# Mutational trials of a nanobody against an Agromyces winged helix-turn-helix regulator

The starting design was a 116-residue nanobody (VHH) that sat against a largely helical face of its target, a winged helix-turn-helix transcriptional regulator from Agromyces.

Target sequence, possibly a single domain: MRLLMVLSHRGPSSVGDLAAAVGVDQPRASRLVQAAVDAGYVRREVDPNDARRSILVITDAGRTALSAVLDHRRASIERALSDFSADDRAAFARLLTRFAEAWGRTHG

Starting design: EVQLVESGGGLVQPGRSLTLSCAASGFTVSGRFNGWYRQAPGKQRELVAAIGFGGTSYADSVKGRFTISRDNAKNSIYLQMNSLRPEDTALYYCAASTLGSIKLYWGQGTQVTVSS

A model of the two together, with the target as the first chain:
Amino acid sequence: MRLLMVLSHRGPSSVGDLAAAVGVDQPRASRLVQAAVDAGYVRREVDPNDARRSILVITDAGRTALSAVLDHRRASIERALSDFSADDRAAFARLLTRFAEAWGRTHG
Amino acid sequence: EVQLVESGGGLVQPGRSLTLSCAASGFTVSGRFNGWYRQAPGKQRELVAAIGFGGTSYADSVKGRFTISRDNAKNSIYLQMNSLRPEDTALYYCAASTLGSIKLYWGQGTQVTVSS
Repeated sequence: MRLLMVLSHRGPSSVGDLAAAVGVDQPRASRLVQAAVDAGYVRREVDPNDARRSILVITDAGRTALSAVLDHRRASIERALSDFSADDRAAFARLLTRFAEAWGRTHG
Repeated sequence: EVQLVESGGGLVQPGRSLTLSCAASGFTVSGRFNGWYRQAPGKQRELVAAIGFGGTSYADSVKGRFTISRDNAKNSIYLQMNSLRPEDTALYYCAASTLGSIKLYWGQGTQVTVSS
């Protein structure tokens, strides 16, 4: 999941750059990459700046799979809010903002 | 229990068509990534066609010949395979993502053999 998000946002990336962005060591990153390649979400290309290296590129299928996850997340948030009245949603937003401001003054 | 069951494989002559079906149970196919994959003997499994929110994609080797579709009412995914070639011979698998994830459930596969 995070690997596809990084490739979607940053574009083509090396395994080392992905390891750093995802927060795992390089052997772990390599295994995650291979799993994504096996699923067809990612492809390997030769790095145009260093022929001994490969870069990793998200495929159309990878973007499709990522979109399904993000759409599910959005729909889940909407369902969680579906039982809130307009007044309750407005009250929640005001209370959350007030809490965040108070928190920032106390810890800021 | 989550299951994906493929059907519609068989032996066909080059140039002919087949429709593969994948019936899902224990979950709904809508809102997920769905894909058809194939594995020829001695080769790695490869993605052939994918469908998800807002779009489809295909491997270059099948573009213009294969069409993936999804029927949410029947909870099924289909692969229309036209102009079949001997190199399309493989075990074909249906796959679907887990809800909220890119991890895949897999079917057991249906064999397609394209031969004279």

Residues are numbered sequentially along each chain, without an antibody numbering scheme. In the binder, F33 of CDR1 lay against target Y41, A61, T64 and A65. From CDR3, I102 met target L4, Y41 and A65 and made a backbone hydrogen bond to Y41, while L99 rested on target H72. In CDR2, F53 touched target D71 and S57 touched target D60. The framework also took part: Y37 contacted target A39 and hydrogen-bonded to its backbone, and L47 covered target G40.

All structures and binding effects described here, however plausible, were computed rather than measured. Each trial mutated the working design, meaning the best so far, and was compared with it.

## Trial 1: F53S, G100S, I102L

Binder F53 had rested on target D71, G100 had grazed target V69 and H72, and I102 had lain against target L4, Y41 and A65. Together the mutations were predicted to be advantageous, and all were carried forward.

S53 hydrogen-bonded to target D71 and touched A68, while S100 remained peripheral. L102 kept the isoleucine's contacts and added target V69, and binder L104 settled onto target A39. A hydroxyl probably suited the aspartate better than a phenyl ring did, although this trial alone could not apportion the credit.

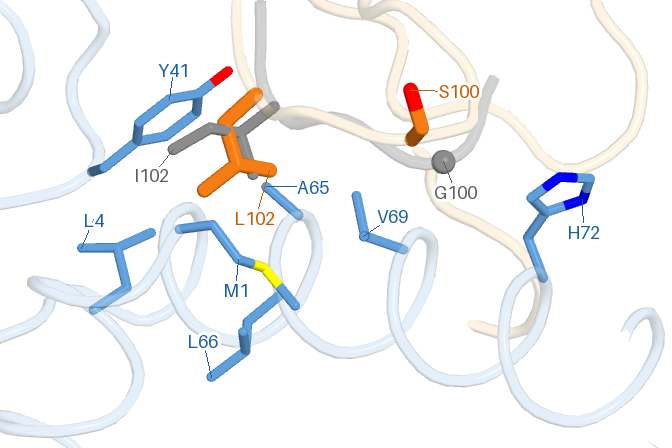
I102L and G100S, with old side chains in gray, new ones in orange, and target residues including L4, Y41, A65 and V69 in blue. The close-ups each come from a single predicted structure, whose polar contacts are dashed; the discussion ignores those that don't recur across predictions.

## Trial 2: G54R

G54, in the binder's CDR2, had made no lasting contact with the target. Arginine here was predicted to be advantageous and joined the working design.

R54 formed a salt bridge with target D71, the aspartate already engaged by binder S53. That pairing may have helped, but the comparison did not separate charge from the other effects of replacing a flexible glycine.

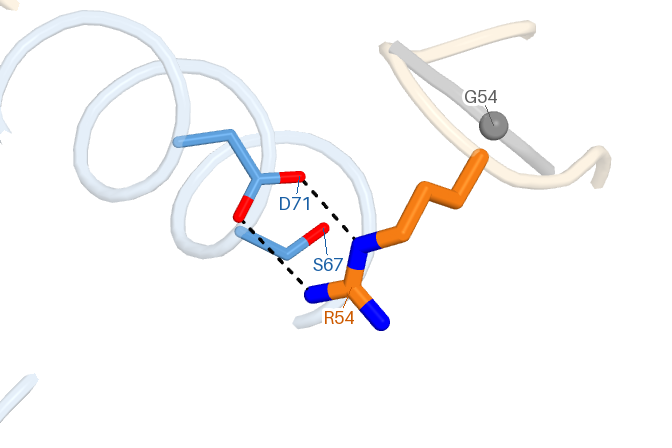
G54R beside target S67 and D71.

## Trial 3: R32Y

R32 of CDR1 had only brushed target A68. Its replacement by tyrosine was predicted to be severely damaging and was discarded.

Y32 was just as marginal, and binder R54 gained contact with target S67. These contacts did not explain the loss; the arginine may have mattered through loop shape or charge.

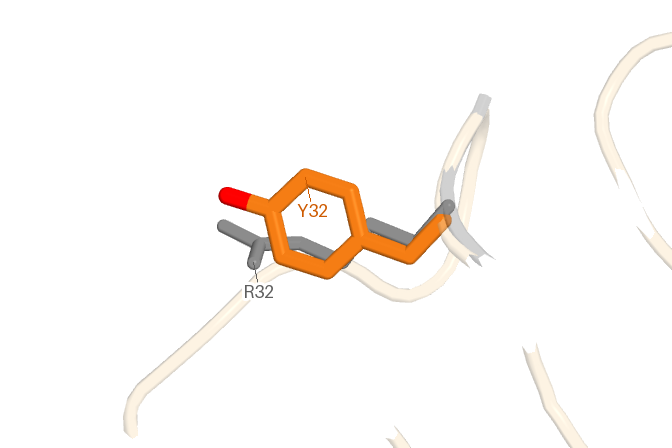
R32Y, with no target residue near enough to be drawn.

## Trial 4: G31R, S57I, S100E, L104F

Binder S57 had contacted target D60, and L104 target A39, while G31 and S100 had skimmed target A68 and V69, respectively. The set was predicted to be strongly damaging, leaving the working design unchanged.

The variant could not be placed reliably on the target, so its contacts were unknown. Every mutation added bulk, which makes crowding a possible cause, but none could be singled out.

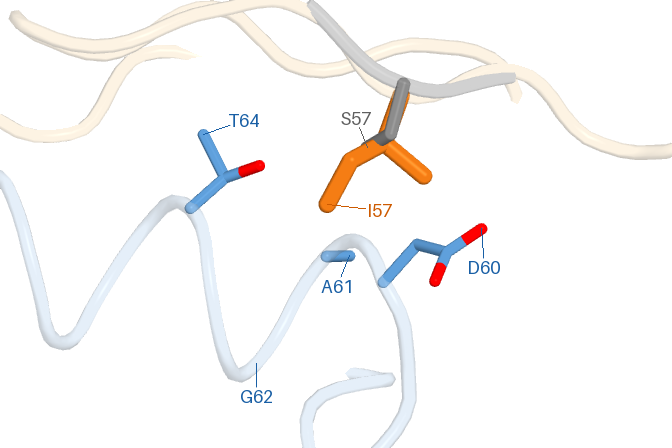
S57I near target D60, A61 and T64, with the variant laid onto the earlier design's pose.

## Trial 5: G55R

G55 of CDR2 had lain just within reach of target T64. Arginine was predicted to be tolerated, with no clear change, and was not adopted.

R55 stretched along target R63 and T64, and binder S57 gained a hydrogen bond to T64. The cost of ordering a long side chain near another arginine may have offset the added contact.

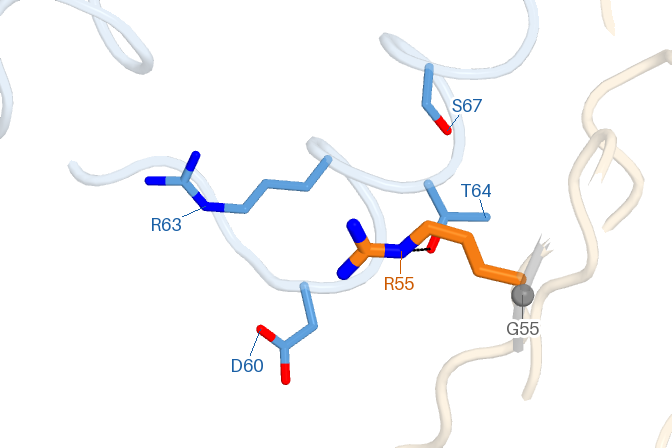
G55R with target D60, R63, T64 and S67.

## Trial 6: G31L, F33Y, S53G, S57Y

Binder G31 had grazed target A68, and F33 had sat among target Y41, A61, T64 and A65. S53 had engaged target A68 and D71, and S57 target D60. Predicted to be heavily damaging, the combination was dropped.

L31 reached target H72 and Y57 added target A61, but Y33 retained only target Y41 and A65, and G53 lost the hydrogen bond to target D71. Losses at established contacts probably outweighed the additions.

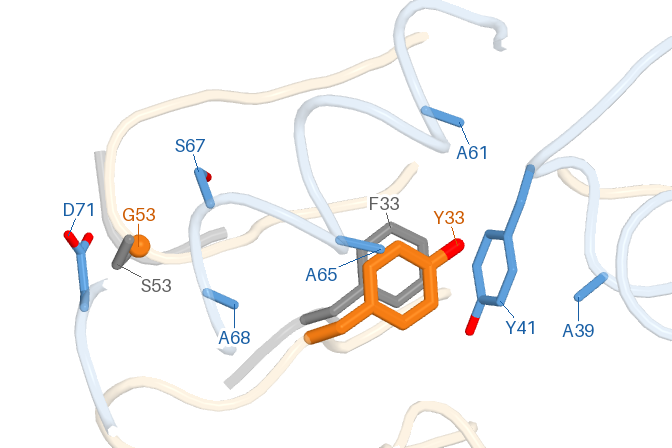
F33Y and S53G among target residues including Y41, A65, A68 and D71.

## Trial 7: S53F

Binder S53 had touched target A68 and hydrogen-bonded to D71. Restoring the original phenylalanine was predicted to be severely damaging, so serine stayed.

F53 still leaned on target D71 but offered neither the hydrogen bond nor the A68 contact. This reversal isolated one mutation from trial 1 and suggested that a small hydrogen-bond donor mattered here, at least with R54 alongside.

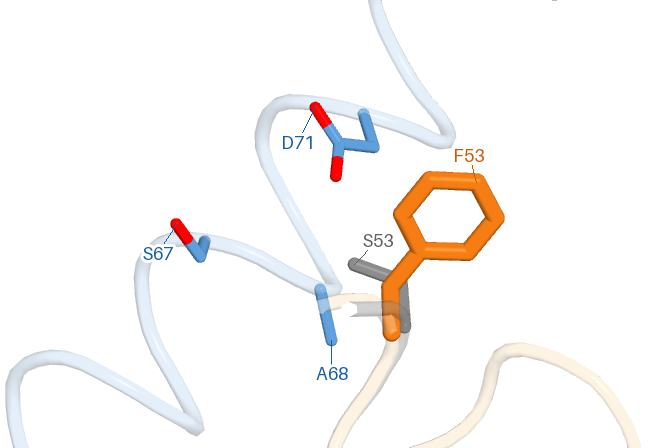
S53F next to target S67, A68 and D71.

## Trial 8: R54Y

Binder R54 had formed the salt bridge to target D71. Tyrosine in its place was predicted to be damaging and was not kept.

Y54 lay against target D71 and hydrogen-bonded to it, but neighbouring binder S53 lost its hold on both A68 and D71. The ring apparently gained its interaction at the serine's expense.

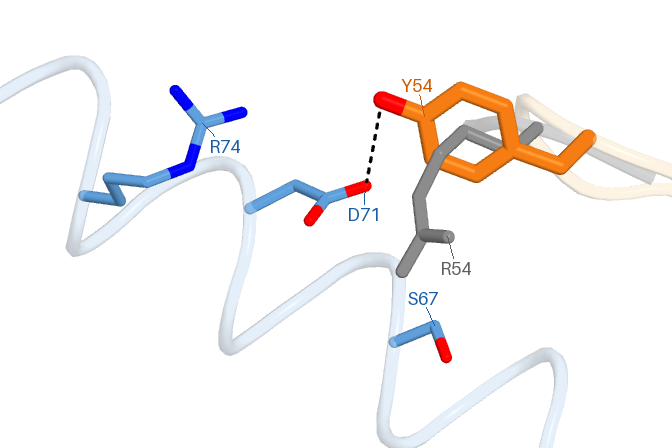
R54Y with target S67, D71 and R74.

## Trial 9: R54Y, L99Q, L104I

Binder R54 had paired with target D71, while L99 and L104 had rested on target H72 and A39. Changing all three was predicted to be strongly damaging, and the working design stood.

No dependable binding arrangement emerged. Because R54Y alone had cost less, one or both CDR3 mutations probably added to the harm.

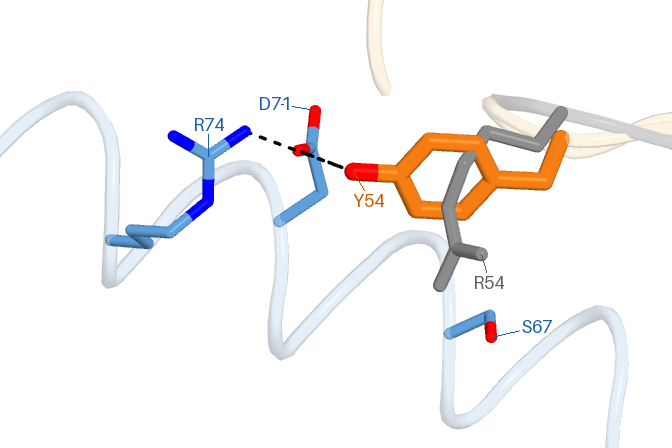
The R54Y mutation of this variant near target S67, D71 and R74.

## Trial 10: L99I, S100P, S101F

In CDR3, L99 had contacted target H72, and both serines had lightly brushed target V69. The altered loop was predicted to be damaging and was set aside.

I99 still met target H72 and P100 stayed marginal, but F101 found no stable partner, and binder L102 lost target L4. Proline and a β-branched isoleucine both restrict the backbone and may have shifted the loop.

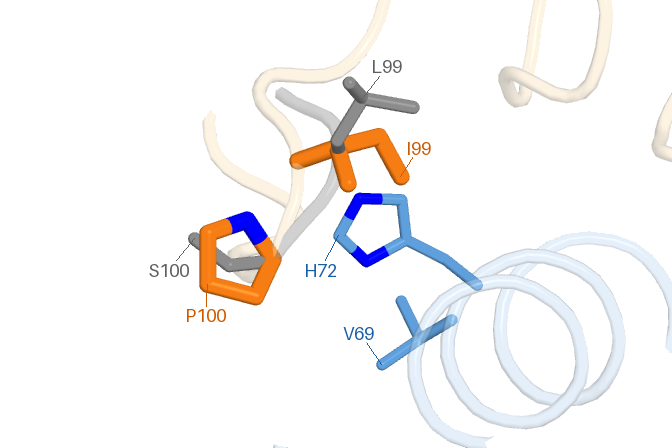
L99I and S100P beside target V69 and H72.

## Trial 11: F33Y, S53F, L102I

Binder F33 and L102 had shared the patch around target Y41 and A65, and S53 had hydrogen-bonded to target D71. These mutations were predicted to be severely damaging, and none was retained.

The variant's position on the target was too uncertain for contacts to be assigned. S53F had been very costly alone and could account for the result, leaving the part played by the others unclear.

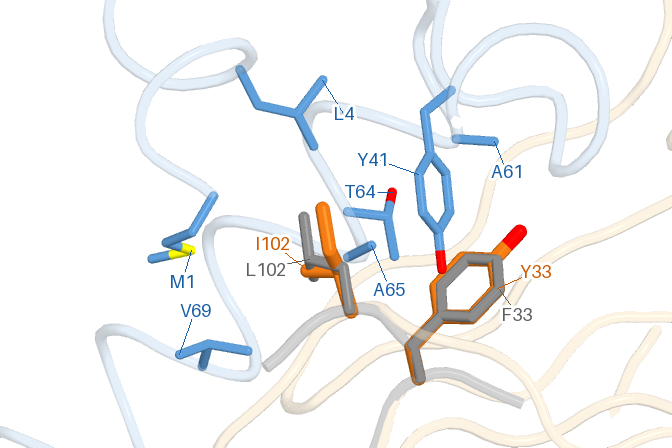
L102I and F33Y with target residues including L4, Y41, T64, A65 and V69.

## Trial 12: S53R

Binder S53 had fitted against target A68 and D71. Arginine was predicted to be damaging at this position, and serine remained.

R53 touched target D71 without a salt bridge or hydrogen bond, and the A68 contact disappeared. Although its charge complemented the aspartate, the side chain was probably too long to bring that charge to so close a partner.

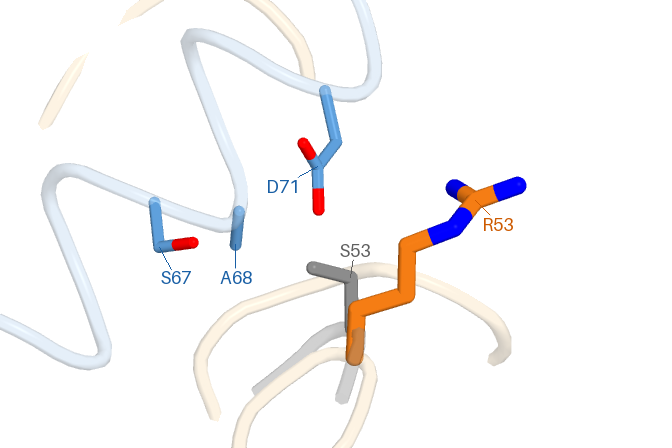
S53R near target S67, A68 and D71.

## Trial 13: G31A, S57D, S100G, S101N

Binder S57 had lain against target D60, whereas G31 had made only glancing contact with target A68, as had S100 and S101 with target V69. The group was predicted to be damaging and was not carried forward.

D57 hydrogen-bonded to target T64 but brought a negative charge close to D60. The other new residues stayed peripheral, and binder R54 added target S67. Repulsion between the aspartates was a plausible cause, though it was not tested alone.

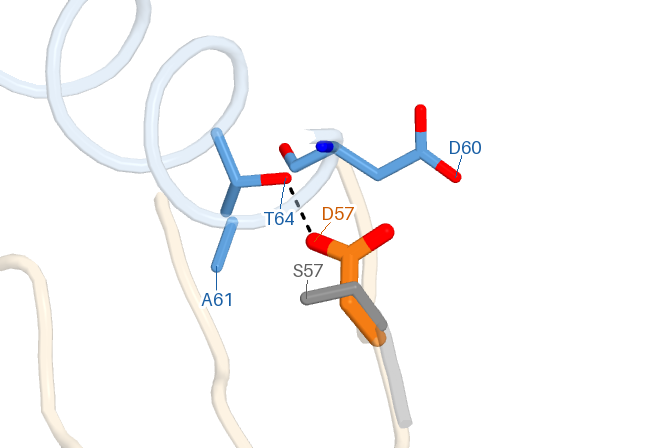
S57D with target D60, A61 and T64.

## Trial 14: N34M, G55R, S97A, K103E

Binder G55 had skimmed target T64, while N34 in CDR1 and S97 and K103 in CDR3 had made no persistent target contact. This combination was predicted to be advantageous and became the working design.

R55 lay along target R63 and T64 and hydrogen-bonded to T64. A97 grazed target Y41, M34 and E103 stayed off the target, and binder L102 lost target L4. Since G55R alone had been neutral, the gain probably required at least one companion mutation, perhaps acting through loop positioning.

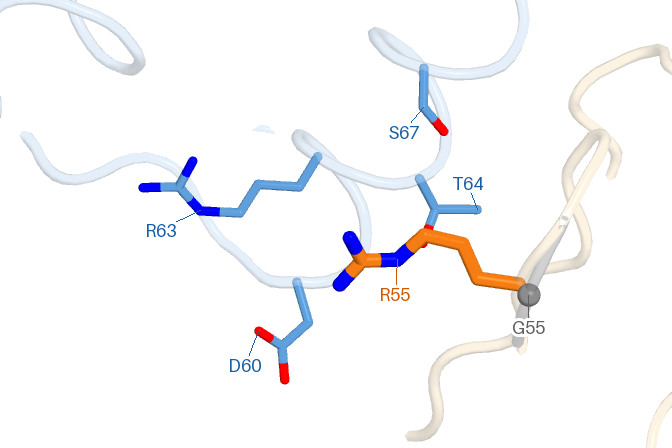
G55R in this variant, alongside target D60, R63, T64 and S67.

## Trial 15: F33Y, R54Y, S57N

In the updated working design, F33 had contacted target Y41, T64 and A65, R54 had paired with target D71, and S57 had touched target D60. The mutations were predicted to be damaging and were discarded.

Y33 preserved the ring's contacts, and N57 added a hydrogen bond to target T64. However, Y54 scarcely reached target D71, and binder S53 lost target A68. The resemblance to trial 8 made R54Y the likeliest cause.

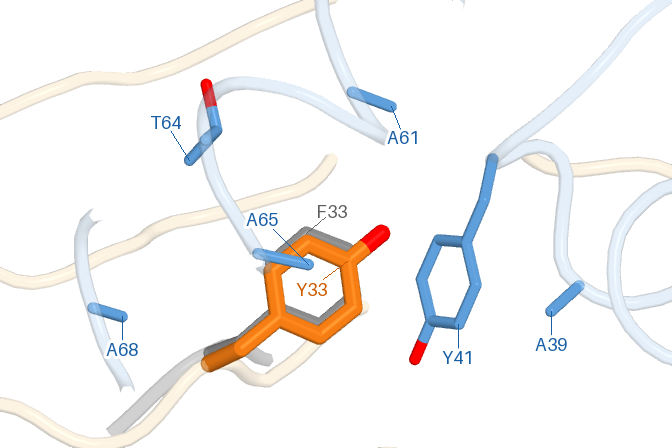
F33Y among target residues including Y41, T64 and A65.

## Trial 16: T98I

T98 of CDR3 had not consistently touched the target. Isoleucine was predicted to be damaging, so threonine was retained.

I98 also stayed off the target, but contacts shifted elsewhere. Binder S101 took over the backbone hydrogen bond to target Y41 from L102, and S57 gained a bond to target T64, while L99 lost target H72 and S53 lost target A68. Threonine therefore probably helped to set the loop's conformation.

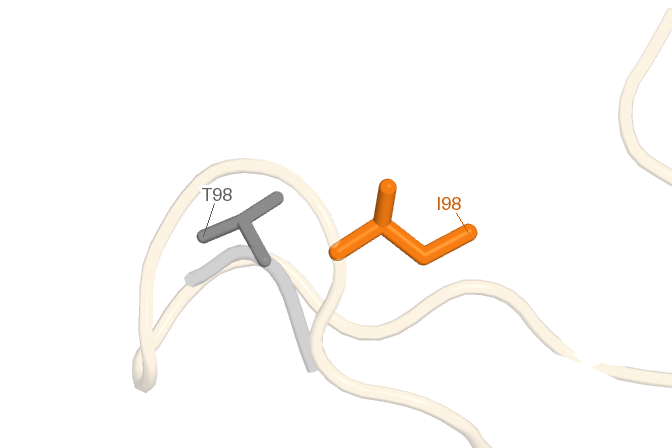
T98I, with no target residue close enough to appear.

## Trial 17: S53H, R54H, R55Y, L99S

Binder S53 and R54 had converged on target D71, R55 had engaged target R63 and T64, and L99 had rested on target H72. Replacing them together was predicted to be damaging, and the working design was unchanged.

H53 kept a hydrogen bond to target D71 but lost A68, and H54 hardly reached D71. Y55 met target S67 instead of R63 and T64, and S99 gave up target H72. Any of these losses could have contributed.

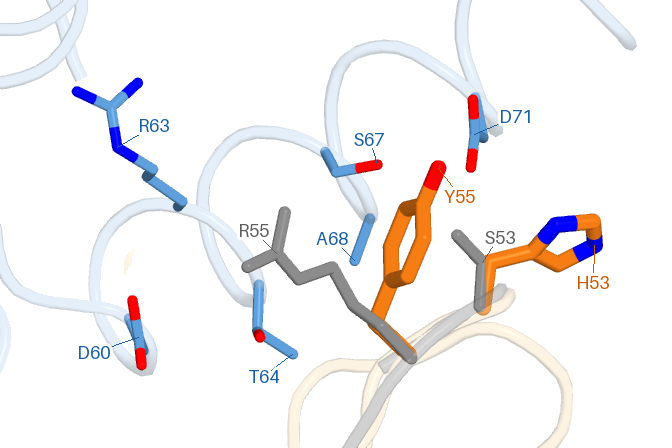
S53H and R55Y with target residues including R63, T64, S67 and D71.

## Trial 18: F33S

The ring of binder F33 had spanned target Y41, T64 and A65. Serine, predicted to be damaging, was not adopted.

S33 reached only target A65. Binder L47 regained contact with target G40, but L102 lost its backbone hydrogen bond to target Y41. The ring probably both covered this patch and steadied the adjacent CDR3 contact.

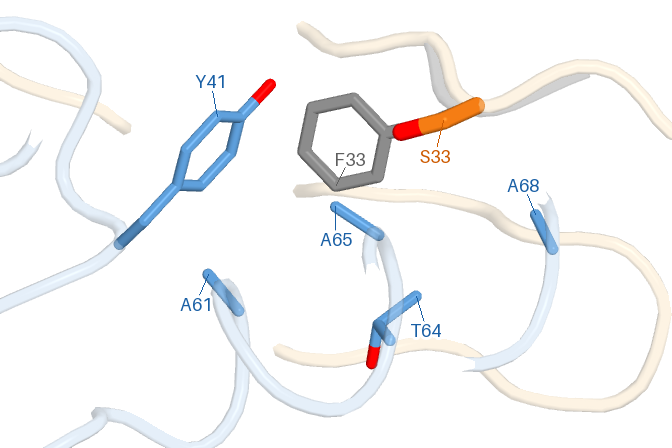
F33S near target Y41, A61, T64, A65 and A68.

## Trial 19: R54H

Binder R54 had lain against target D71 and formed a salt bridge with it. Histidine was predicted to be tolerated, but without a clear gain it did not replace arginine.

H54 only brushed target D71. The salt bridge thus appeared dispensable in this background, perhaps because binder S53 and R55 held CDR2 in place. Unlike tyrosine, histidine cost S53 none of its contacts.

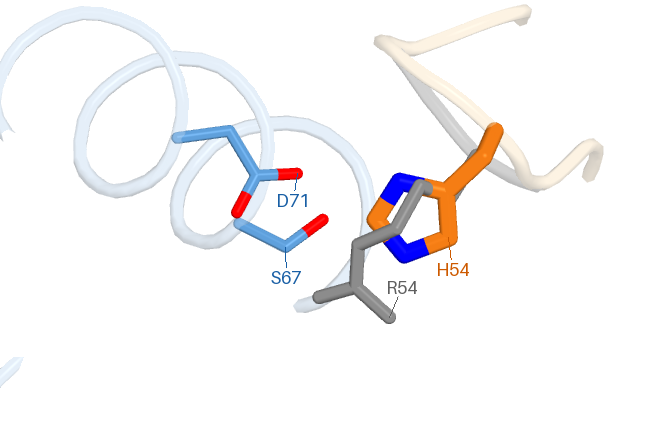
R54H beside target S67 and D71.

## The resulting design and what the target favors

The best design came from trial 14 and carried N34M, F53S, G54R, G55R, S97A, G100S, I102L and K103E. It was predicted to be far better than the starting design, with moderate confidence in the modelled interface.

Final design: EVQLVESGGGLVQPGRSLTLSCAASGFTVSGRFMGWYRQAPGKQRELVAAIGSRRTSYADSVKGRFTISRDNAKNSIYLQMNSLRPEDTALYYCAAATLSSLELYWGQGTQVTVSS

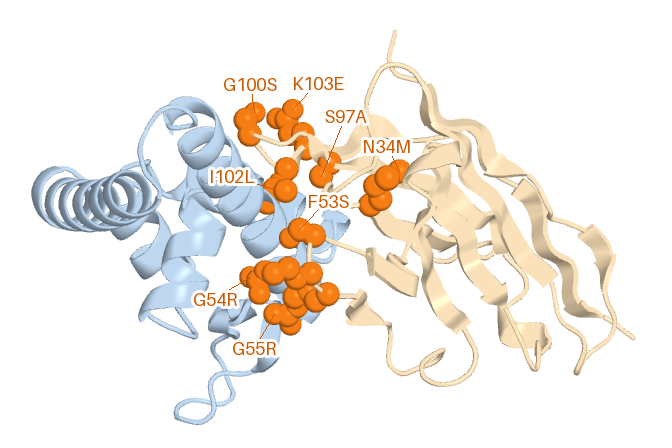
The whole final complex, with the target in pale blue, the binder in pale orange, and side chains that differ from the start as orange spheres.

The predictions favored hydrophobic cover for the patch around target Y41 and A65, supplied by an aromatic ring at binder position 33 and by leucine at 102, whose backbone hydrogen-bonded to Y41. Binder Y37 and L104 on target A39, and L99 on target H72, flanked this core, although none was tested alone.

In CDR2, the clearest preference was for a small hydrogen-bond donor at position 53, where serine fitted target A68 and D71 better than phenylalanine or arginine did. Position 54 accepted arginine or histidine, which left that serine undisturbed. Arginine at 55 reached target R63 and T64 but was part of a gain only in combination with other mutations.

The predictions argued against bulk at binder position 53, tyrosine at 54, shrinking position 33 to serine and, less certainly, an acidic residue at 57 beside target D60. They also favored keeping binder R32 and T98, whose tested replacements were costly even though these residues made little or no contact with the target.